Nanobody variants against DNA N-6-adenine-methyltransferase

The target, DNA N-6-adenine-methyltransferase: MDKLTASRISGGNSATGRRKSDFYPTPPEATIALLKYLRLLRCTRIWEPAAGEGDMAAAMRECGYTVYESDITTGTDFLKSNLAETGVKYDWIITNPPFSEAEAFIRRAWRIGKPFAFLLKAQFWNAGKRRQLFEDCTPTLILPLTWRPDFFFKERSEGEKGSPLMDVQWCVWYPKNLHRAGTMYWPLARPNGGK

The starting nanobody, numbered sequentially along its chain: EVQLQESGGGLVQAGGSLRLSCAASGRTSSIRAMGWFRQAPGKEREFVAEIRLKRGTTYYADSVKGRFTISRDNAKNTVYLQMNSLKPEDTAVYYCAALVKGSIGYDYWGQGTQVTVSS

Computed backbone of the complex, before any changes:
């Protein structure tokens, strides 16, 4: 990863107070790949609590699901809230959490107890602090993407090339499932071809 | 408070075209997305198309991709749904809806406009 690319994706290069590196819209193909694997019932209602500009929520609506979206920038802090307390019925939590808050999001969603899926860096679990998280909130599935999604897809000029930002994986949790034999690892194919 | 008014519905032969309009008024600066939904008799309301207003990004249900186009008037708070190559299964009441800052979903809805596609 070159220095410029790292600067674009790291949280808080500071002095200006901008948080652009925590906000990258999720390319729709990453969302489609998850939903094709999970095959959720058509009536499933999904909460996207870190929606940003709404690209993932809209992609899930394209797939036929009812989606509720929220974001801290629009007044709802996922770490302090639960849509069920407002009377909203939902079945799943699915999002690409801010990279700096990924562990907090996992622990919050685990306490809520709904099934959830988060898009994480492929190396998320390769740190000492993640051992306790894995033991406390054991994921059921780790679903690496077998391609590098273009997180600059809305900003890239036609014909422009750049390095992929990072390898990513979907991690999926069923907090109420007590009959877990271990975490399943299964790579996802890129939907609709392409590289 | 946001108010939405649809227009442009009607009767059209299969293969024909219609253009729906949705004018937004009130606190339109709070609108983050506008969309079109439809409901056929005896069926649940379904998503048709959405435009995110900050960047103009558009999304479509699979059943309408390539035939329908959502767009907005940059000078006004109006969105359009251009419906081409219409089929009898497109017959429904079409609703305009708005998602505003601070809401978790589409909270503002128009009255609906009937689109009927005859064979």
């Amino acid at each position: 990863m070159d220095k410029l690319t790292a600067s674009r994706i790291s949280g808080g290069n500071s002095a200006t107070g901008r948080r652009k590196s925590d906000f990258y819209p999720t390319p729709p193909e990453a969302t489609i790949a998850l939903l094709k694997y999970l095959r959720l019932l058509r009536c499933t209602r999904i909460w996207e609590p870190a929606a940003g500009e709404g690209d993932m929520a809209a992609a899930m609506r394209e797939c036929g699901y009812t989606v509720y979206e929220s974001d801290i920038t629009t007044g709802t802090d996922f770490l302090k809230s639960n849509l069920a307390e407002t009377g909203v019925k939902y079945d799943w939590i699915i999002t690409n959490p801010p990279f700096s808050e990924a562990e907090a999001f996992i622990r919050r969603a685990w306490r809520i107890g709904k099934p959830f899926a988060f898009l994480l860096k492929a190396q998320f679990w390769n740190a000492g602090k993640r051992r306790q998280l894995f033991e406390d909130c054991t994921p059921t599935l780790i679903l690496p993407l077998t391609w590098r999604p273009d997180f600059f897809f809305k900003e890239r000029s036609e014909g422009e090339k750049g390095s992929p930002l990072m390898d990513v994986q979907w991690c999926v949790w069923y907090p109420k499932n007590l009959h877990r034999a271990g975490t399943m690892y299964w790579p996802l194919a890129r939907p609709n071809g392409g590289k | 408070e946001v108010q939405l008014q649809e227009s442009g519905g009607g009767l059209v032969q299969a293969g024909g075209s219609l253009r729906l309009s949705c004018a937004a008024s009130g606190r339109t600066s709070s609108i983050r997305a506008m969309g079109w939904f439809r409901q056929a008799p005896g069926k649940e309301r379904e998503f048709v198309a959405e435009i995110r207003l900050k960047r103009g990004t558009t999304y479509y249900a699979d059943s309408v991709k390539g035939r329908f186009t959502i767009s907005r008037d940059n000078a006004k708070n109006t969105v359009y749904l251009q419906m081409n190559s219409l089929k009898p299964e497109d017959t429904a009441v079409y609703y305009c809806a708005a998602l505003v800052k601070g809401s978790i979903g589409y909270d503002y809805w128009g009255q609906g406009t009937q689109v009927t596609v005859s064979s």

Every structure and every effect on binding described here is a computer prediction, not a measurement.

1. The first swap, Y59H, is in the binder's CDR2, where Tyr59 hydrogen-bonds to the target's Asp55 and lies against Asp55, Ala58 and Glu62. The modelled interaction gets stronger, and this variant becomes the template for further swaps. His59 keeps the hydrogen bond but rests on target Gly54, Asp55 and Ala58. The binder shifts, bringing its Arg52 and Thr57 against target Glu53 while its Glu50 loses a salt bridge to target Arg61. The smaller polar ring may permit a snugger seat near Glu53.

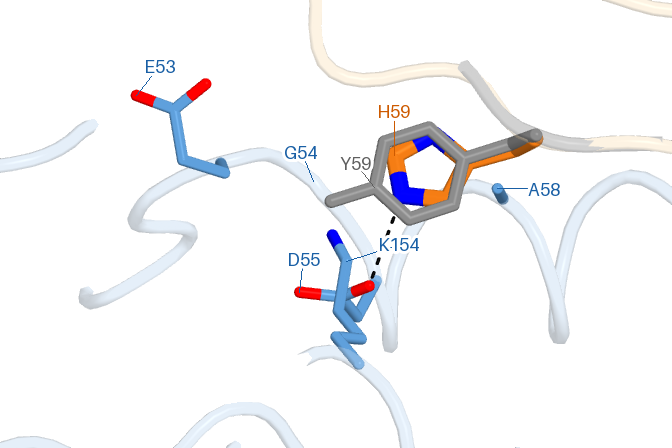
Y59H near target Glu53, Gly54, Asp55, Ala58 and Lys154, with the old binder laid onto the new pose, the old side chain gray, the new one orange and target residues blue. Throughout, dashed lines are the polar contacts of just the one model drawn; the text goes by what most predictions agree on, which may be fewer bonds.

2. L99I changes a CDR3 leucine that rests against target Glu69. The variant is a better predicted binder and takes over as the template. Ile99 only grazes target Arg61 and Glu69, so the contacts do not explain the gain. A side chain that branches close to the backbone might help steady the loop.

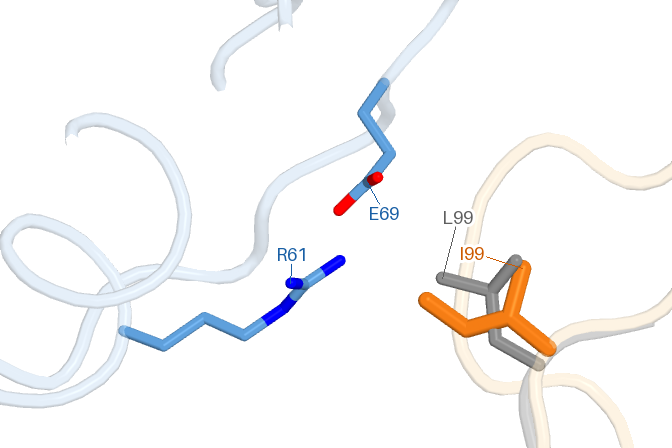
L99I beside target Arg61 and Glu69.

3. R52N replaces a CDR2 arginine that leans on target Glu53 and forms a salt bridge with Glu69, although it also lies near the like charge of Arg61. The modelled interaction gets much weaker, and the template keeps Arg52. Asn52 hardly reaches Glu53, and as the binder shifts, its Thr57 loses hold of that residue too. A short, neutral amide probably cannot stand in for a long side chain spanning these acidic residues.

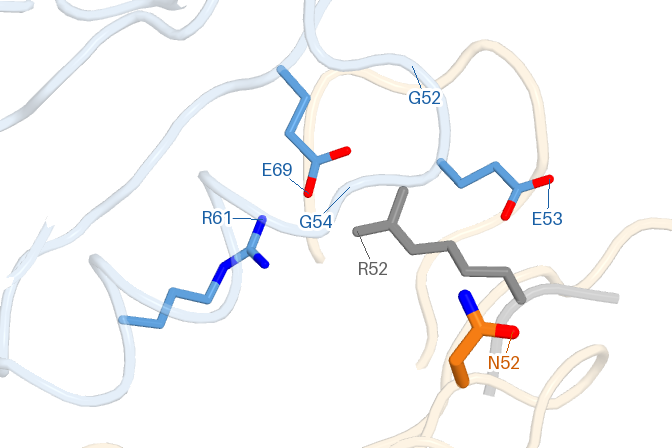
R52N with target Gly52, Glu53, Gly54, Arg61 and Glu69.

4. R55N/H59K alters two CDR2 residues: Arg55, which lies against target Glu53, and His59, the hydrogen-bond partner of target Asp55. This is a far poorer predicted binder, and neither swap is kept. No reliable bound arrangement emerges, so there are no new contacts to read. Shortening residue 55 or trading a compact ring for a flexible lysine could each be responsible.

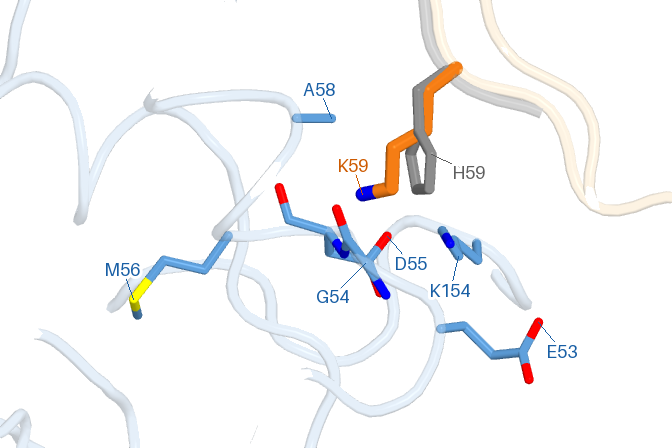
H59K, with the variant laid onto the earlier pose near target Glu53, Gly54, Asp55, Met56, Ala58 and Lys154.

5. T57S removes a methyl group from CDR2's Thr57, which touches target Glu53 and hydrogen-bonds to it. The modelled interaction is essentially unchanged, so the template stays as it is. Ser57 preserves the contacts with Glu53 and adds a hydrogen bond to target Lys154, to no evident benefit. The methyl group appears dispensable while the hydroxyl remains.

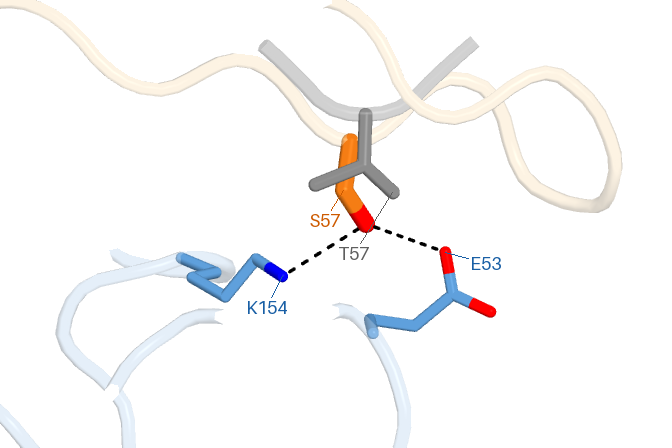
T57S beside target Glu53 and Lys154.

6. M34V/T57S pairs the same change at Thr57, still bonded to target Glu53, with a swap of CDR1's Met34, which has no lasting contact with the target. The modelled interaction strengthens, and both swaps enter the template. Ser57 keeps the hydrogen bond, while Val34 also stays clear of the target. Since T57S alone made little difference, the gain seems to require Val34, alone or together with the serine. Position 34 usually points into a nanobody's core, so an indirect effect on the loops is plausible.

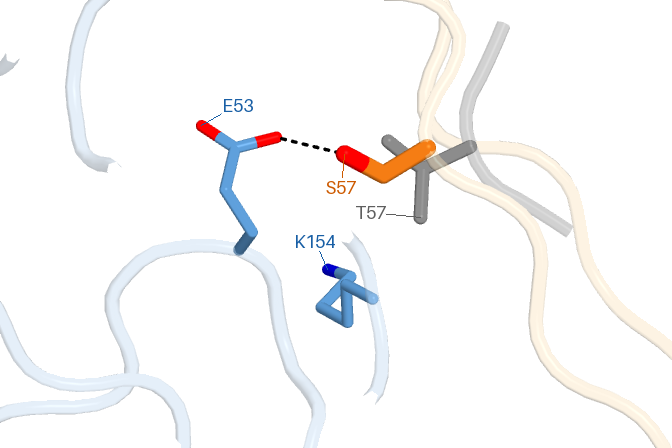
T57S, from the M34V/T57S variant, with target Glu53 and Lys154.

7. S57V puts a nonpolar side chain where the binder's Ser57 hydrogen-bonds to target Glu53. The result is a poorer predicted binder, and serine stays. Val57 touches Glu53 but cannot bond to it, and a new salt bridge from binder Arg55 to Glu53 does not make up the difference. Valine has nearly the shape of threonine, which was tolerated here, so the missing hydroxyl is the likely cause.

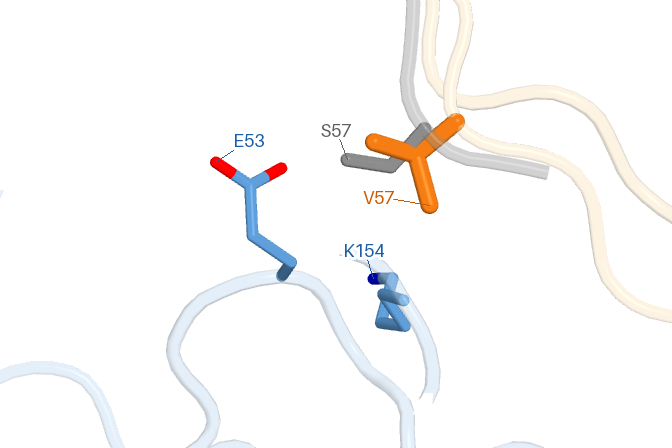
S57V next to target Glu53 and Lys154.

8. H59Y restores the original tyrosine in place of His59, which sits on target Gly54, Asp55 and Ala58 and bonds to Asp55. Predicted binding holds about level, and the template retains histidine. Tyr59 also bonds to Asp55 and extends to target Ala59 and Glu62. The binder shifts, regaining the salt bridge from its Glu50 to target Arg61 but losing the bond from its Ser57 to target Glu53. These changes may roughly cancel, which suggests that histidine's advantage depends on the surrounding sequence.

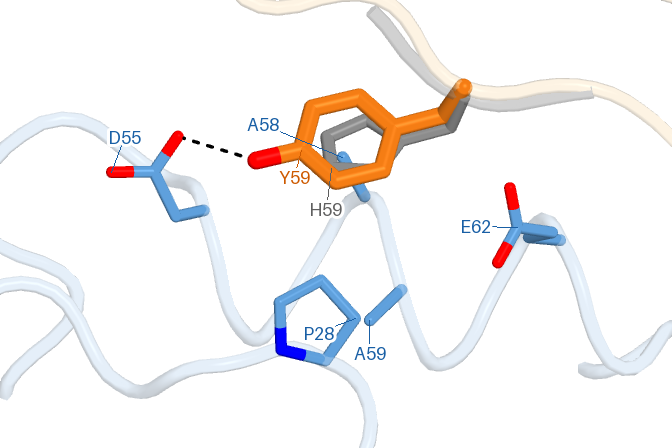
H59Y, with the old binder laid onto the new pose near target Pro28, Asp55, Ala58, Ala59 and Glu62.

9. H59F tries phenylalanine at the same site, where the binder's His59 hydrogen-bonds to target Asp55. The modelled interaction weakens sharply, and the swap is dropped. Phe59 covers the same target residues as tyrosine did, with a similar shift of the binder, but makes no hydrogen bond. The two rings differ only by a hydroxyl, so the comparison strongly suggests that Asp55 needs a polar partner when a ring covers it.

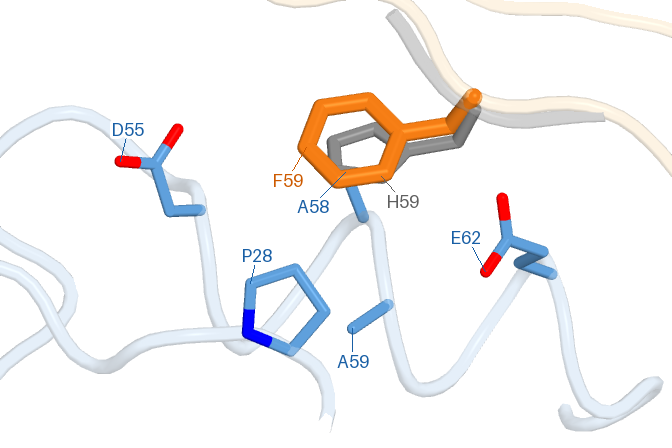
H59F, with the old binder laid onto the new pose near target Pro28, Asp55, Ala58, Ala59 and Glu62.

10. R32L/R52S replaces two binder arginines. Arg32 in CDR1 touches and hydrogen-bonds to target Thr74, while Arg52 contacts target Glu53 and pairs with Glu69. The variant is a much poorer predicted binder and is set aside. The prediction cannot place it on the target with any certainty. Losing Arg52 could be enough, given R52N, so this says little about Leu32 itself.

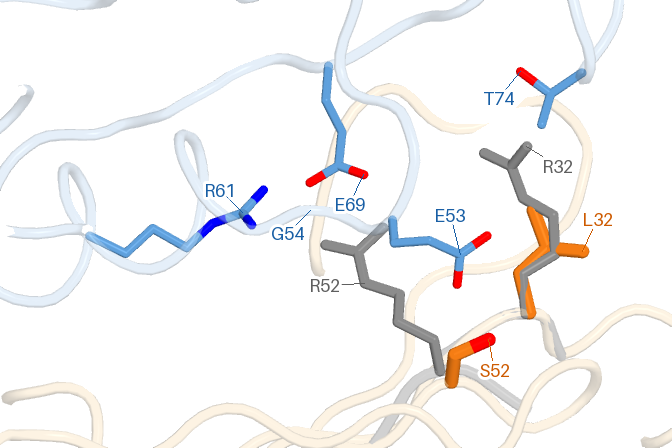
R32L/R52S, with the variant laid onto the earlier pose near target Glu53, Gly54, Arg61, Glu69 and Thr74.

11. E50F/I104M changes CDR2's Glu50, which only brushes target Gly54, Ala58 and Arg61, and CDR3's Ile104. That isoleucine nestles against target Tyr68, Leu83 and Val88, and its backbone hydrogen-bonds to the backbone of Glu69. The modelled interaction becomes far weaker, leaving the template unchanged. No dependable complex is predicted. A bulky ring at 50 might crowd the interface, or a flexible methionine might fit the hydrophobic patch badly, but the two effects cannot be separated.

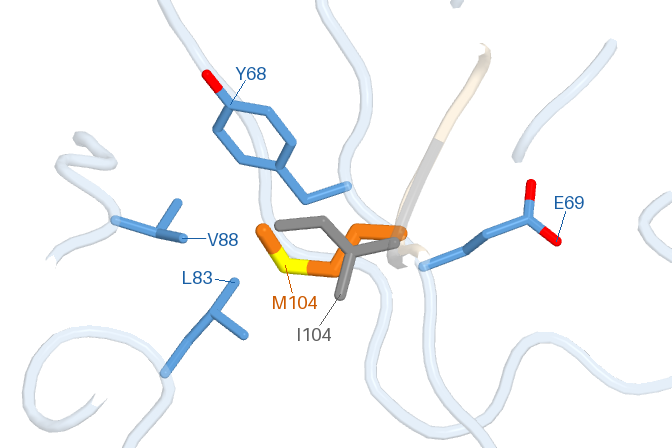
I104M, with the variant laid onto the earlier pose near target Tyr68, Glu69, Leu83 and Val88.

12. Y106V shrinks the CDR3 tyrosine that lies against target Arg61. This makes a far poorer predicted binder, so Tyr106 remains. The variant finds no convincing position on the target. An aromatic face can lie along an arginine's flat, charged end, and valine probably lacks both the reach and the shape to take over that role.

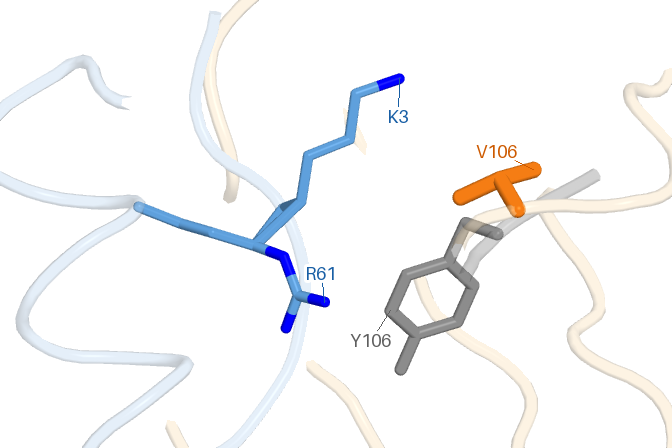
Y106V with target Lys3 and Arg61.

13. R52K keeps the positive charge of binder Arg52, the residue that touches target Glu53 and forms a salt bridge with Glu69. The modelled interaction gets much weaker, and arginine is retained. With lysine, the binder's placement becomes uncertain. Charge alone therefore seems insufficient, and the site probably depends on arginine's longer reach and its broad guanidinium group, which can donate hydrogen bonds in several directions.

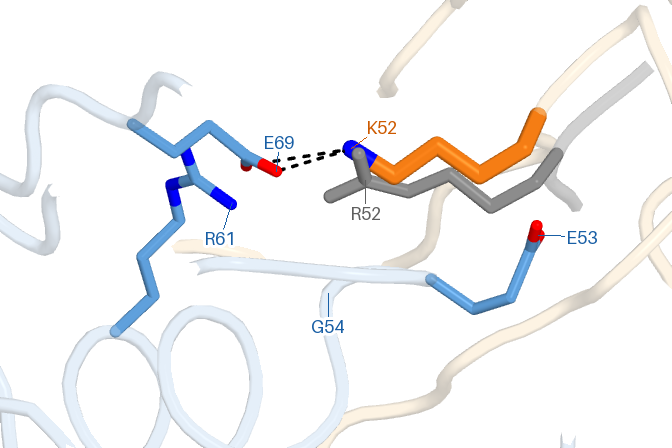
R52K among target Glu53, Gly54, Arg61 and Glu69.

14. E50I/I104Q again changes the binder's lightly engaged Glu50 along with Ile104, which rests on target Tyr68, Leu83 and Val88. It is a much poorer predicted binder, and both swaps are discarded. No trustworthy bound structure results. A polar glutamine would seem ill suited to that hydrophobic patch. However, this variant and E50F/I104M both remove an acid that could help balance nearby arginines, so neither position can be blamed alone.

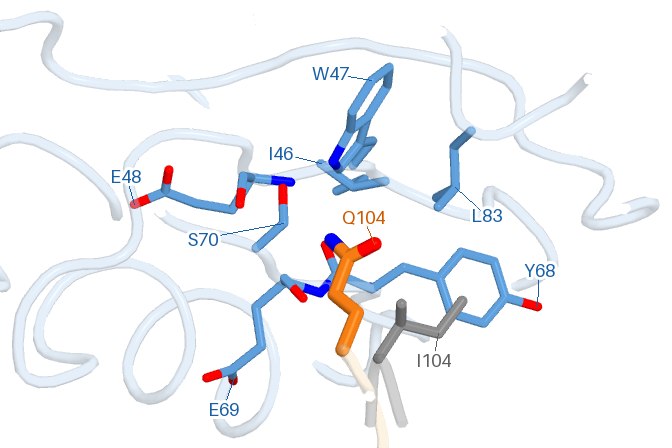
I104Q, with the variant laid onto the earlier pose near target Ile46, Trp47, Glu48, Tyr68, Glu69, Ser70 and Leu83.

15. I104V trims one carbon from binder Ile104, which touches target Tyr68, Leu83 and Val88 and pairs its backbone with Glu69. The modelled interaction gets stronger, and the variant becomes the template. Val104 keeps the backbone bond and the contacts with Tyr68 and Leu83, but no longer reaches Val88. The gain thus does not come from added contact. Perhaps a smaller branched residue sits more comfortably against the target's strand.

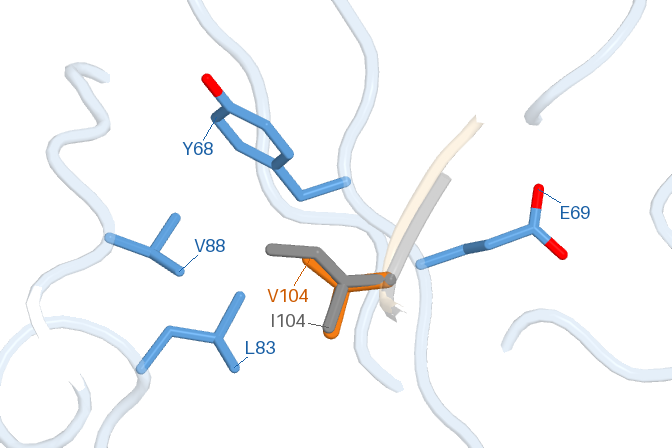
I104V against target Tyr68, Glu69, Leu83 and Val88.

16. H59Y is now made in the Val104 template, where His59 still rests on target Gly54, Asp55 and Ala58. Here the tyrosine variant is a poorer predicted binder, and histidine stays. Tyr59 bonds to Asp55, but the shifted binder again loses the bond from its Ser57 to target Glu53. Its Glu50 regains the salt bridge to target Arg61 while also approaching the like charge of Glu69. That repulsion may help explain why a previously neutral swap now carries a cost.

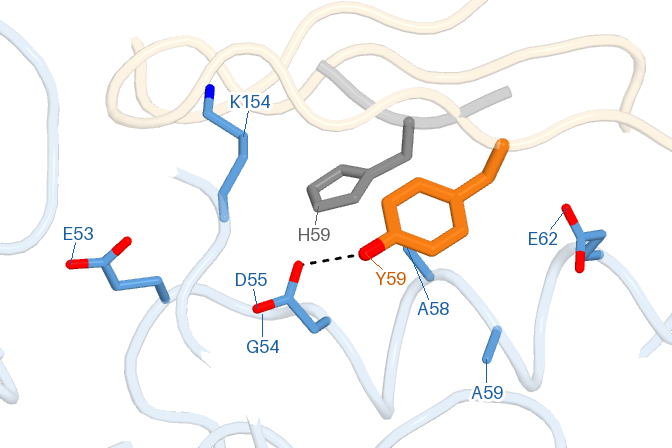
H59Y near target Glu53, Gly54, Asp55, Ala58, Ala59, Glu62 and Lys154.

17. Y106W enlarges the ring of binder Tyr106, which lies against target Arg61. The modelled interaction weakens greatly, and the swap is not adopted. Trp106 scarcely meets Arg61. The binder shifts, gaining a backbone bond from its Gly102 to target Thr74 but pulling its framework Phe47 away from target Arg61 and Glu62. Together with Y106V, this suggests that the site needs a ring of about tyrosine's size and shape.

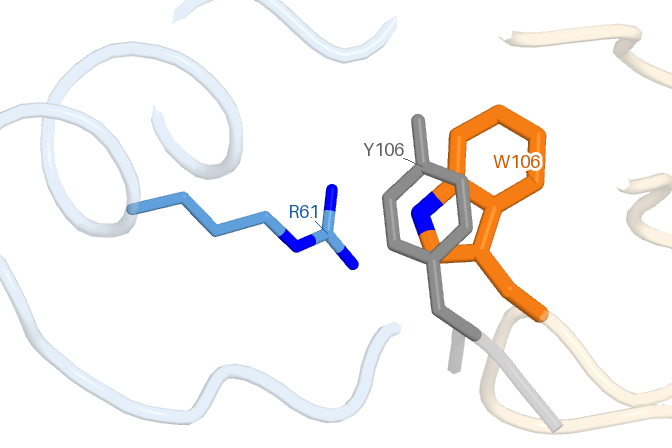
Y106W beside target Arg61.

The best design is the variant from step 15, carrying M34V/T57S/Y59H/L99I/I104V. It is a far better predicted binder than the starting nanobody, and its interface is modelled with confidence.

Its sequence: EVQLQESGGGLVQAGGSLRLSCAASGRTSSIRAVGWFRQAPGKEREFVAEIRLKRGSTHYADSVKGRFTISRDNAKNTVYLQMNSLKPEDTAVYYCAAIVKGSVGYDYWGQGTQVTVSS

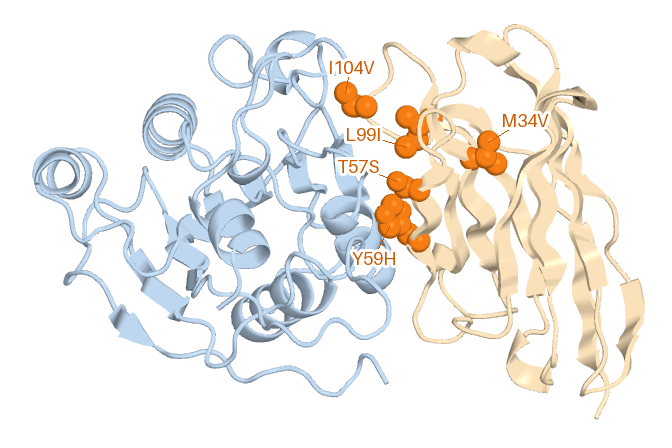
The whole final complex, with the target pale blue, the binder pale orange and the side chains that differ from the start shown as orange spheres.

On this target, the predictions favor a CDR2 that meets acidic residues with well-placed polar groups. That means arginine at binder position 52 for target Glu53 and Glu69, a hydroxyl at 57 for Glu53, and a hydrogen-bonding ring at 59 for Asp55, with histidine matching or beating tyrosine. In CDR3 they favor a small, branched hydrophobic residue at 104, lying on target Tyr68 and Leu83 with its backbone bonded to Glu69, and tyrosine at 106 against target Arg61. Binder Val34 and Ile99 accompany predicted gains despite little or no target contact.

The modelled interface also uses binder Arg32 on target Thr74, Arg55 on target Glu53 and Phe47 on target Arg61 and Glu62, though none was tested alone. Keeping these and the binder's Glu50 is the cautious choice. The predictions argue against shorter side chains at 52, even positively charged ones, against purely nonpolar residues at 57 or 59, and against either valine or tryptophan at 106.